Refining a minibinder against a NifU N-terminal domain protein

The target is a NIF system FeS cluster assembly NifU N-terminal domain-containing protein from unclassified Acidobacteriota, with the sequence: MFTQQLLDYFYNPRNAGELPSPAITTEATNPACGDILQLSVLVKDGMIEAVRFKAQGCVASVACGSILTEIAKGKTLAEAAQIKAEDLSNSLGGLPQHSRHAALLAIDALQTVIKSAQKTPRETP

The starting design is a 66-residue minibinder: SRRRREAIERRAREVASVLKEHFPNEPIETLVERQGKVFLETMVMEGDEEEDLELFKEALRRFLRQ

Predicted structure:
């Protein structure tokens, strides 16, 4: 059974969408089911200034993407790298067992975009 | 494609199950319109958004009536 907090983040997704360049957009995919979580992150002065998400998956995937964008915004890349799937679950009031994969996928997407942001040069003339 | 349509229908089935459990007395069309907006905002799109949205809404409506 989903909590009211999780349902709120599903029905009223925060930061849904995609950011244009120079934001970095990457995806994580669960190979077992084909679920996708996409993150777009704008990094300024080593901090996440803006982040948006899209999800192809279940209700919990939308909620996890949504809460993740709120937790990550304003963090440095190093701080964001410490966000764990348990943090997402706790922030949503707990995930049912069958939905815990959604938190893991969201963290996978976050780790992917952080790695890309740390290695992506600014435009090279 | 067939795989994309199946993914949309799978999401609609899951959403309908949640809506039946938590909002059993809401009018179906209210739920469908709200979830259509969420779908457009959140779904990773590859093709025609209007066609995908229509497929999602029709599937959601069908599953809510079951």
């Amino acid at each position: 059974m989903f909590t009211q907090q999780l349902l709120d983040y599903f029905y009223n997704p925060r930061n849904a969408g995609e950011l244009p360049s120079p934001a970095i957009t990457t995806e994580a995919t669960n190979p077992a089911c084909g679920d996708i979580l996409q993150l777009s992150v704008l990094v300024k002065d080593g901090m996440i200034e803006a982040v948006r998400f899209k999800a192809q998956g279940c209700v919990a995937s939308v909620a996890c993407g949504s809460i993740l964008t709120e937790i990550a915004k304003g963090k440095t890349l190093a701080e964001a790298a410490q966000i764990k799937a348990e943090d997402l679950s706790n922030s949503l009031g707990g995930l049912p067992q069958h939905s815990r994969h959604a938190a893991l996928l969201a963290i996978d997407a976050l780790q992917t975009v952080i790695k890309s942001a740390q290695k992506t040069p600014r435009e090279t003339p | 494609s067939r795989r994309r349509r199946e993914a949309i229908e799978r999401r609609a089935r899951e959403v309908a199950s949640v809506l039946k459990e938590h909002f059993p007395n809401e009018p179906i069309e209210t739920l469908v319109e709200r979830q259509g907006k969420v779908f457009l905002e959140t779904m990773v799109m590859e093709g025609d958004e209007e066609e995908d949205l229509e497929l999602f809404k029709e599937a959601l409506r069908r599953f809510l009536r079951q």

The target site combines a largely hydrophobic patch, including Phe2, Leu7, Phe10, Tyr11, Pro13, Val59 and Val62, with a strand running from Phe53 to Gln56. The binder meets it with two helices and adjoining loops. All structures and binding outcomes here are computed predictions, not measurements. Each design is compared with the incumbent, the best so far, and its substitutions carry forward only if it takes that place.

The first design is p.Phe23Leu/p.Glu41Leu. Binder Phe23, in a loop, rests on target Tyr11, while Glu41, in the second helix, grazes target Pro13, Ala16 and their neighbors. For this variant, predicted affinity declines steeply, and the starting design stays. No reliable binding mode emerges, so the contacts cannot show which substitution is responsible.

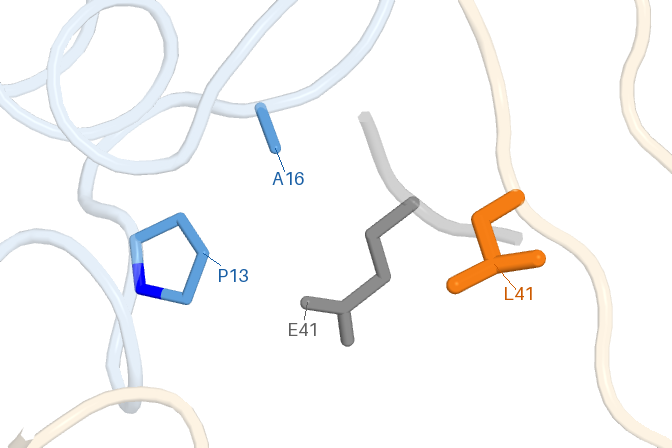
The p.Glu41Leu substitution, overlaid on the earlier design's pose near target Pro13 and Ala16, with the old side chain gray, the new one orange and target residues blue. Here and below, any dashes link polar atoms that lie close in one sampled model; the text follows the consensus of the predictions, so the two can differ.

In p.Arg11Lys/p.Phe23Pro, the same ring on target Tyr11 is replaced along with binder Arg11, which hydrogen-bonds from the first helix to the backbone of target Ala55. Compared with the incumbent, modeled binding is weaker, and both are dropped. Lys11 bonds to the backbone of target Gly57 instead, and Pro23 makes no lasting contact. Losing the ring's packing is a plausible cost, though the shifted bond may matter too.

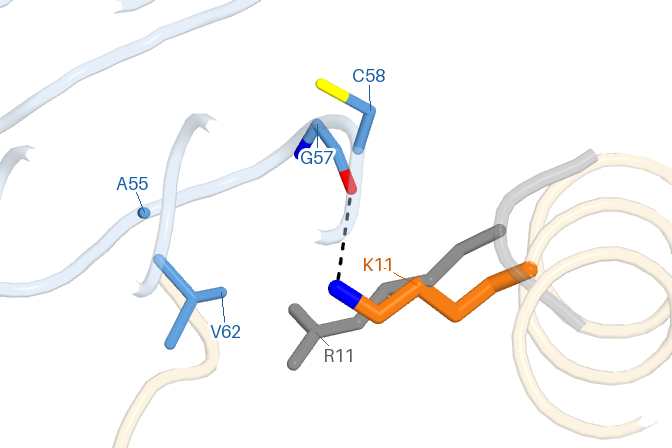
The p.Arg11Lys substitution with target Ala55, Gly57, Cys58 and Val62.

Alone, p.Phe23Tyr adds a hydroxyl to the ring lying against target Tyr11. Predicted binding is essentially unaffected, so Phe23 remains. Tyr23 keeps the same contact, suggesting that the ring does the work and the hydroxyl adds little.

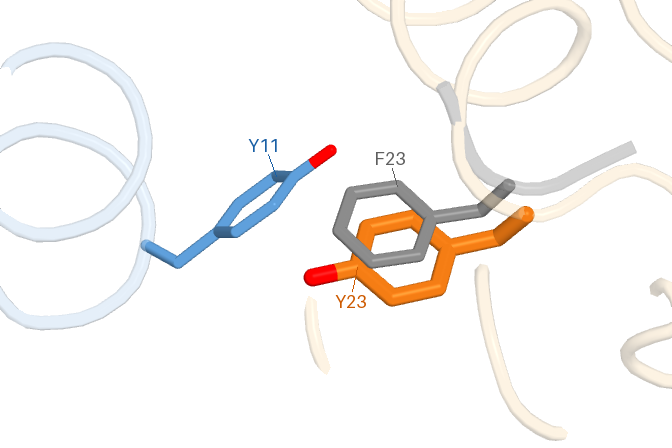
The p.Phe23Tyr substitution beside target Tyr11.

With p.Ala7His, the change falls on a first-helix residue that only brushes target Gln56. This variant is predicted to perform on par with the incumbent and is not adopted. His7 lies against Gln56 and hydrogen-bonds to it, and binder Arg10 gains a salt bridge to target Asp35. Such polar contacts may only repay the cost of displacing water.

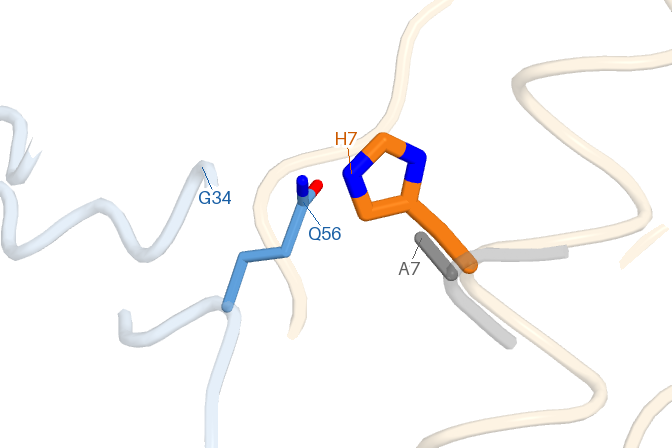
The p.Ala7His substitution with target Gly34 and Gln56.

The design p.Gln35Phe/p.Glu41Lys alters the second helix, where binder Gln35 sits on target Phe10 and Glu41 skims the surface around target Ala16. This sequence is predicted to bind more tightly and becomes the incumbent. Phe35 reaches both Phe10 and Tyr11 of the target, although binder Leu19 loses its contact with Tyr11. Lys41 remains peripheral. Aromatic packing is an attractive explanation, but the charge reversal could also contribute.

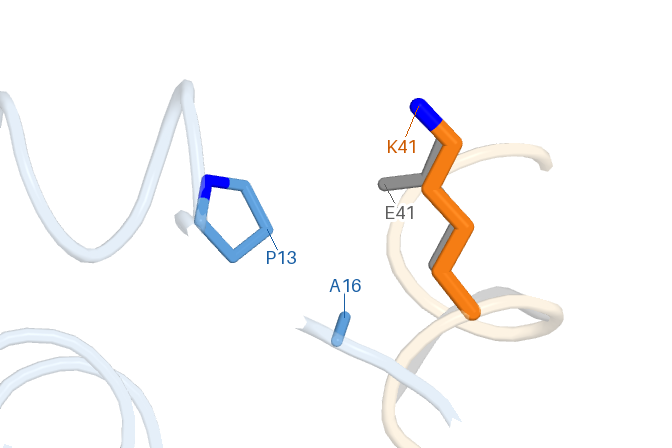
The p.Glu41Lys substitution near target Pro13 and Ala16.

In p.Arg10Asn/p.Lys41Thr, two lightly engaged binder residues change: Arg10, in the first helix near target Cys33 and Asp35, and Lys41, near target Ala16, Gly17 and Lys54. Computed affinity declines sharply, and the incumbent stands. Asn10 has no persistent partner, while Thr41 grazes the same residues as before. The contacts explain little, though losing two positive charges and two good helix formers may matter.

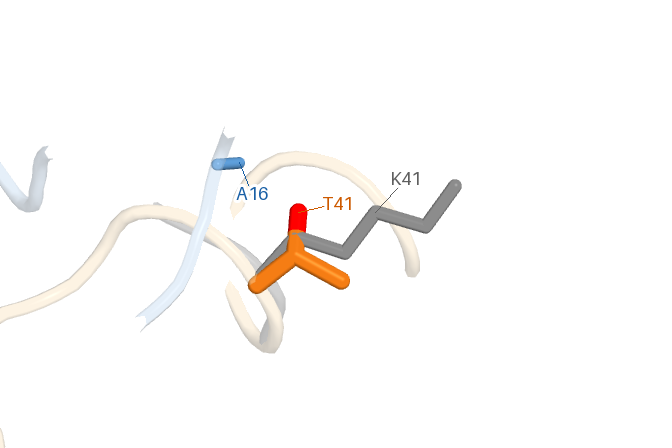
The p.Lys41Thr substitution near target Ala16.

The substitution p.His22Val replaces a first-helix ring that leans on target Leu7. Against the incumbent, predicted binding is much weaker, so His22 stays. Val22 still touches Leu7, leaving the size of the loss unexplained. A short, beta-branched side chain may cover less surface or suit the helix end poorly.

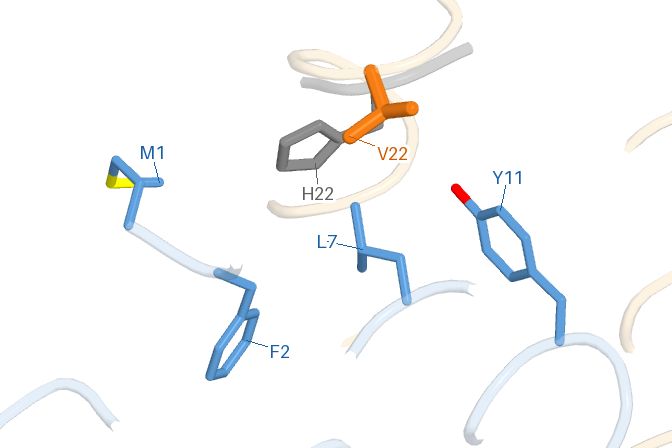
The p.His22Val substitution with target Met1, Phe2, Leu7 and Tyr11.

The pair p.Met43Gln/p.Val44Leu lies in the loop after the second helix. Binder Met43 rests on target Gln56, and Val44 lies along target Lys54, Ala55 and Gln56. Modeled binding is about unchanged, and neither is kept. Gln43 only skims the strand, while Leu44 gives up Gln56 and reaches target Ile36 and Gln38. Gains and losses may cancel.

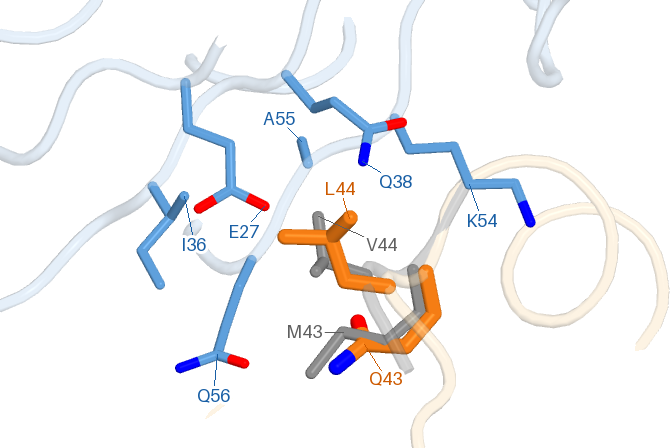
The p.Met43Gln/p.Val44Leu substitutions with target Glu27, Ile36, Gln38, Lys54, Ala55 and Gln56.

Next, p.Phe35Tyr/p.Lys41Tyr changes the binder ring spanning target Phe10 and Tyr11 and the lysine near target Ala16. The variant is predicted to perform far worse than the incumbent and is set aside. Tyr35 holds only Tyr11, and Tyr41 stays marginal. Binder Leu19 regains Tyr11, but Val44 loses target Ala55. The hydroxyl at position 35 may fit the hydrophobic patch poorly, though its effect cannot be separated from losing Lys41.

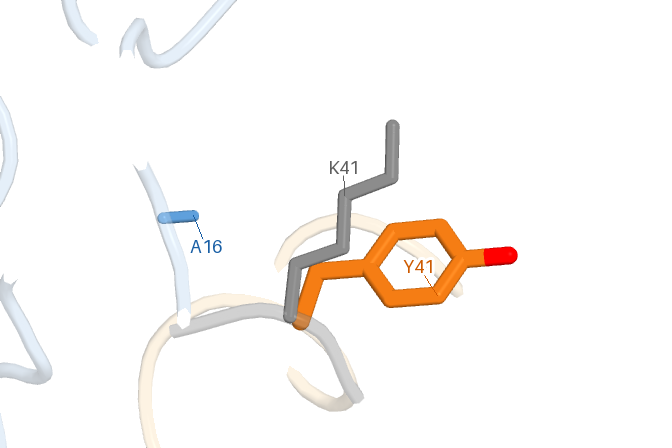
The p.Lys41Tyr substitution near target Ala16.

In p.Arg10Lys/p.Val18Glu, both sites are in the first helix: binder Arg10 brushes target Cys33 and Asp35, and Val18 nestles against target Phe2 and Val59. This sequence is expected to bind much more loosely and is discarded. Lys10 keeps the same faint contacts, whereas Glu18 retains only Phe2. A carboxylate among hydrophobic residues is a likely penalty, although the arginine may have a role that lysine cannot fill.

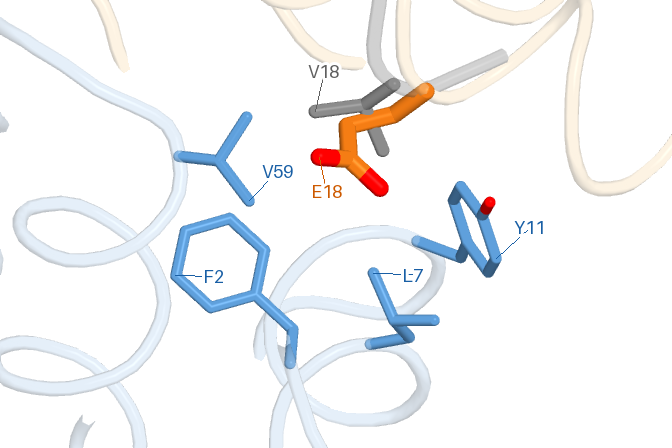
The p.Val18Glu substitution with target Phe2, Leu7, Tyr11 and Val59.

The design p.Val15Phe enlarges a first-helix side chain that meets target Phe10. Its predicted affinity declines, so Val15 is retained. Phe15 touches target Val59 as well as Phe10, but binder Thr42 loses target Val62. The ring may be too bulky, nudging the rest of the binder out of place.

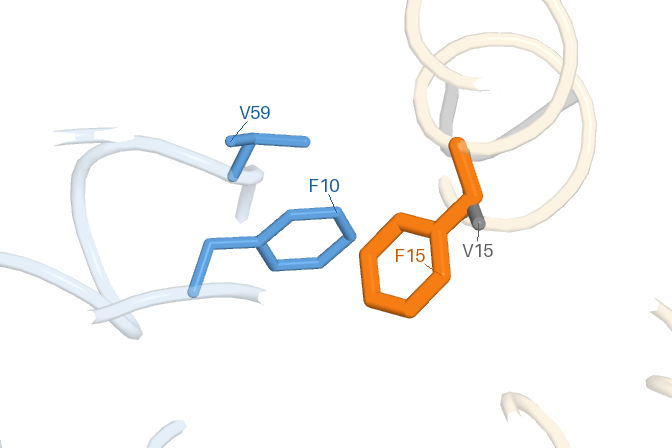
The p.Val15Phe substitution with target Phe10 and Val59.

With p.Val38Thr, a hydroxyl replaces a methyl on the second-helix residue resting against target Pro13. Relative to the incumbent, computed binding is weaker, and Val38 stays. Thr38 still meets Pro13. Since the two side chains are similar in shape, the loss probably reflects polarity at a spot that prefers hydrocarbon.

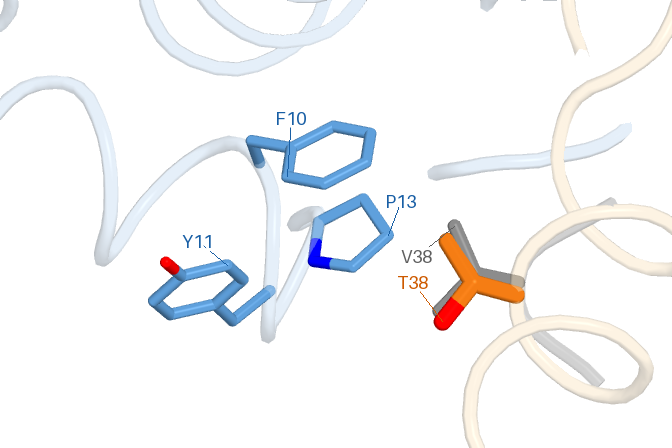
The p.Val38Thr substitution with target Phe10, Tyr11 and Pro13.

The pair p.Ala7Tyr/p.Met43Leu changes two binder residues around target Gln56, which Ala7 grazes and Met43 lies against. Predicted binding suffers, and the incumbent holds. Tyr7 contacts Gln56 and hydrogen-bonds to the backbone of target Gly57, but Leu43 leaves Gln56 and merely brushes target Lys54. Binder Thr42 also loses target Val62. The new contacts apparently fail to offset the changes around the loop.

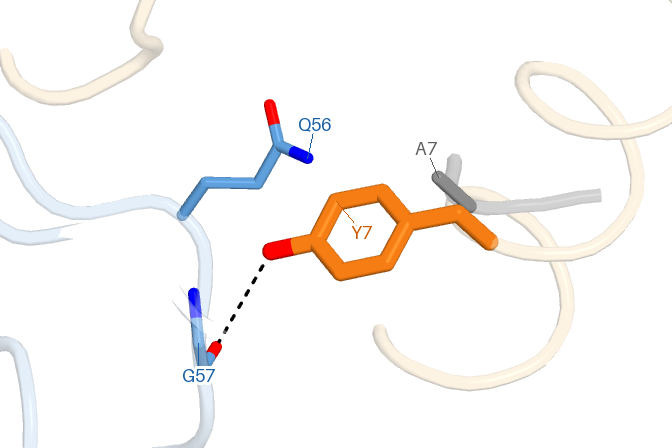
The p.Ala7Tyr substitution with target Gln56 and Gly57.

The substitution p.Thr42Asp affects the end of the second helix, where binder Thr42 tucks against target Pro13, Phe53 and Val62 and shares a backbone-to-backbone hydrogen bond with target Ala55. This variant is modeled to perform far worse than the incumbent and is rejected. It has no dependable pose, plausibly because burying a charge in this nonpolar pocket is costly.

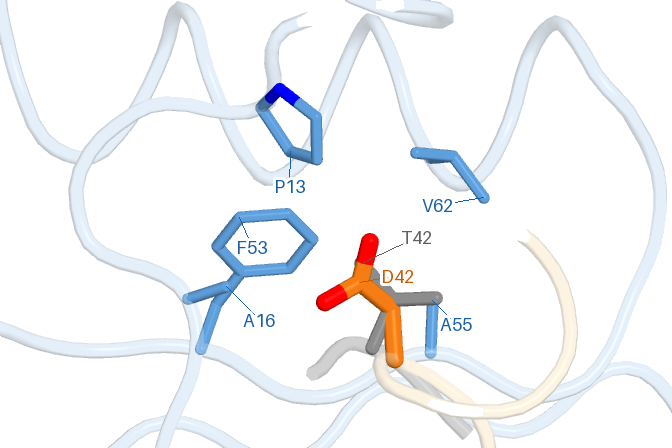
The p.Thr42Asp substitution with target Pro13, Ala16, Phe53, Ala55 and Val62.

In p.Arg4Tyr/p.Val38Ile, binder Arg4, early in the first helix, starts without a stable target contact, and Val38 sits on target Pro13. This sequence is predicted to bind much more tightly and becomes the incumbent. Ile38 spans target Tyr11 and Pro13, Tyr4 grazes target Gln56, and binder Val44 gains a backbone-to-backbone hydrogen bond with target Ala55. Fuller hydrophobic packing at position 38 would fit the threonine result, but neither substitution is tested alone.

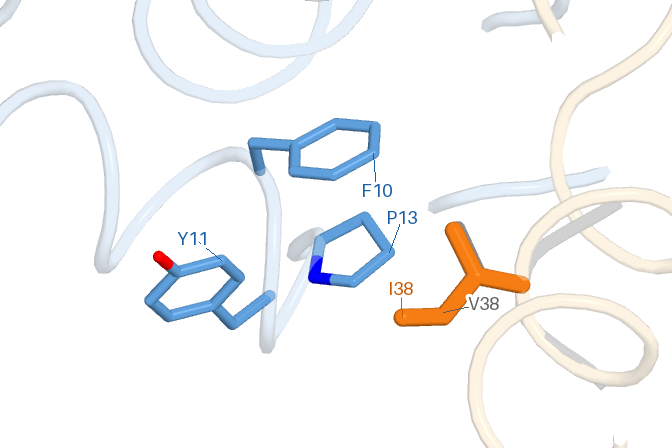
The p.Val38Ile substitution with target Phe10, Tyr11 and Pro13.

The design p.Thr42Val/p.Val44Met changes two binder residues whose backbones bond to target Ala55. Thr42 also contacts target Pro13 and Val62, and Val44 lines target Lys54 through Gln56. Modeled affinity declines steeply, and both are dropped. Val42 keeps its bond and adds packing against target Phe53 and Ala55. Met44 keeps Lys54 and reaches target Glu27, Ile36 and Gln38, but loses Ala55, Gln56 and the backbone bond. A loosened hold on the strand may be the cause, as may the missing threonine hydroxyl.

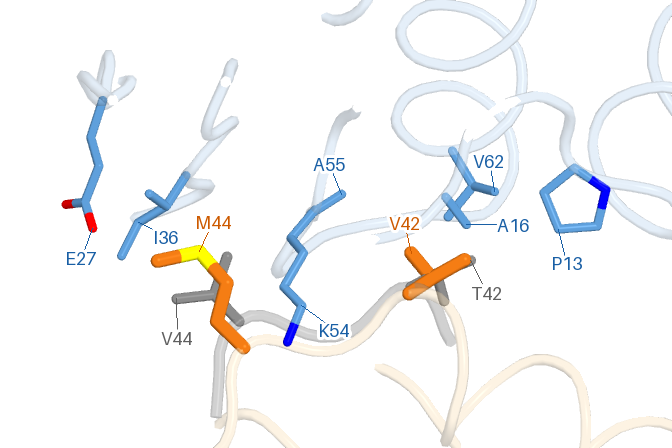
The p.Thr42Val/p.Val44Met substitutions with target Pro13, Ala16, Glu27, Ile36, Lys54, Ala55 and Val62.

When p.Arg10Val/p.Lys41Arg is introduced, binder Arg10 forms a salt bridge with target Asp35, and Lys41 still skims the region around target Ala16. Versus the incumbent, predicted binding is far weaker, and the pair is not kept. Val10 has no regular contact, while Arg41 hydrogen-bonds to the backbone of target Pro13. The lost salt bridge is a plausible contributor. Every design replacing Arg10 fares much worse, though always with a second substitution.

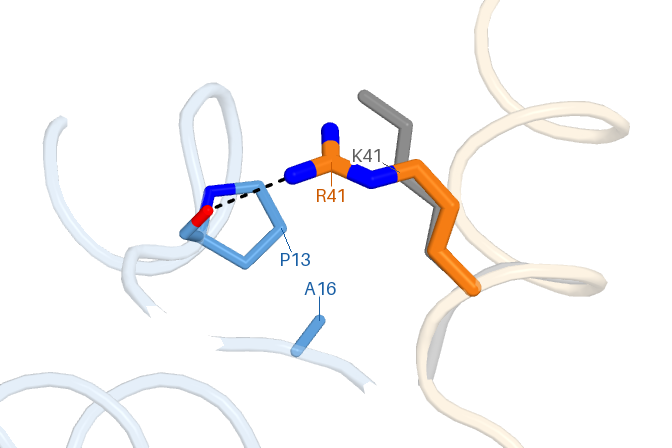
The p.Lys41Arg substitution near target Pro13 and Ala16.

The substitution p.Met43Trp changes the loop residue lying on target Gln56. Predicted binding improves, making this the incumbent. Trp43 keeps that contact, and other binder residues gather around Gln56: Tyr4 settles against it, and both Glu46 and the Val44 backbone hydrogen-bond to it. Binder Ala7 loses its contact with Gln56, and Val44 its backbone bond to target Ala55. The broad indole probably helps organize the loop around the glutamine.

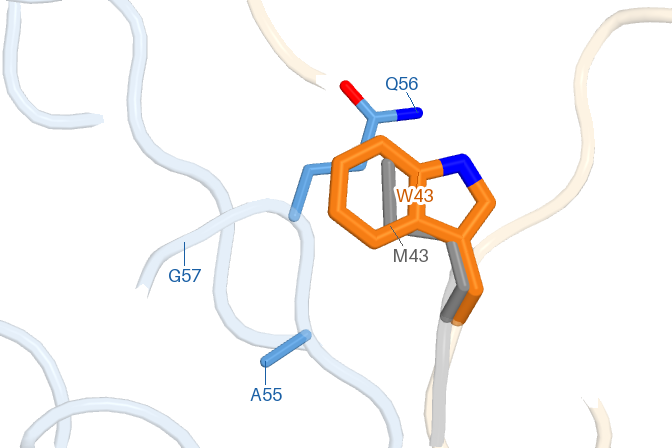
The p.Met43Trp substitution with target Ala55, Gln56 and Gly57.

The best design overall carries p.Arg4Tyr/p.Gln35Phe/p.Val38Ile/p.Glu41Lys/p.Met43Trp. It has a confidently modeled interface and is predicted to bind far better than the start. Its sequence is: SRRYREAIERRAREVASVLKEHFPNEPIETLVERFGKIFLKTWVMEGDEEEDLELFKEALRRFLRQ

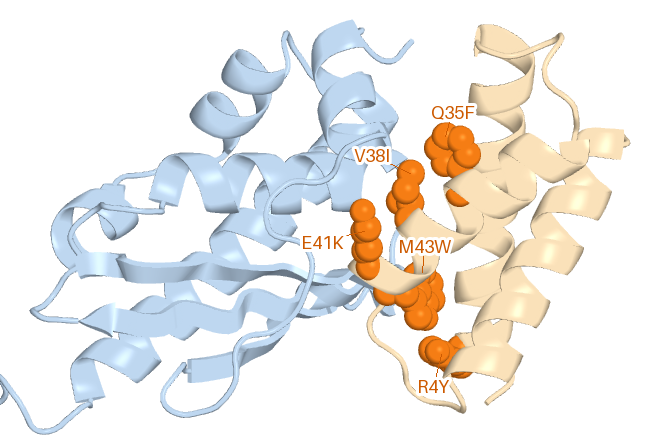
The whole final complex, with the target pale blue, the binder pale orange and side chains that differ from the start as orange spheres.

For this target, the predictions favor closely fitted nonpolar side chains over Phe10, Tyr11 and Pro13: on the binder, valine at 15, an aromatic ring at 23, phenylalanine at 35 and isoleucine at 38. Binder Val18 and His22 extend this surface to target Phe2 and Leu7. Along the target strand, they favor binder Arg11 and Thr42 bonding to the Ala55 backbone, with Tyr4, Trp43, Val44 and Glu46 surrounding Gln56. Binder Arg10 and Lys41 also seem worth keeping, although, as with several of these positions, the evidence comes only from paired substitutions.

The predictions disfavor an acidic residue at binder position 42 and probably 18, a polar one at 38, a bulky ring at 15 and valine at 22. Additional contacts alone are a poor guide, since several designs gain them with no improvement in predicted binding.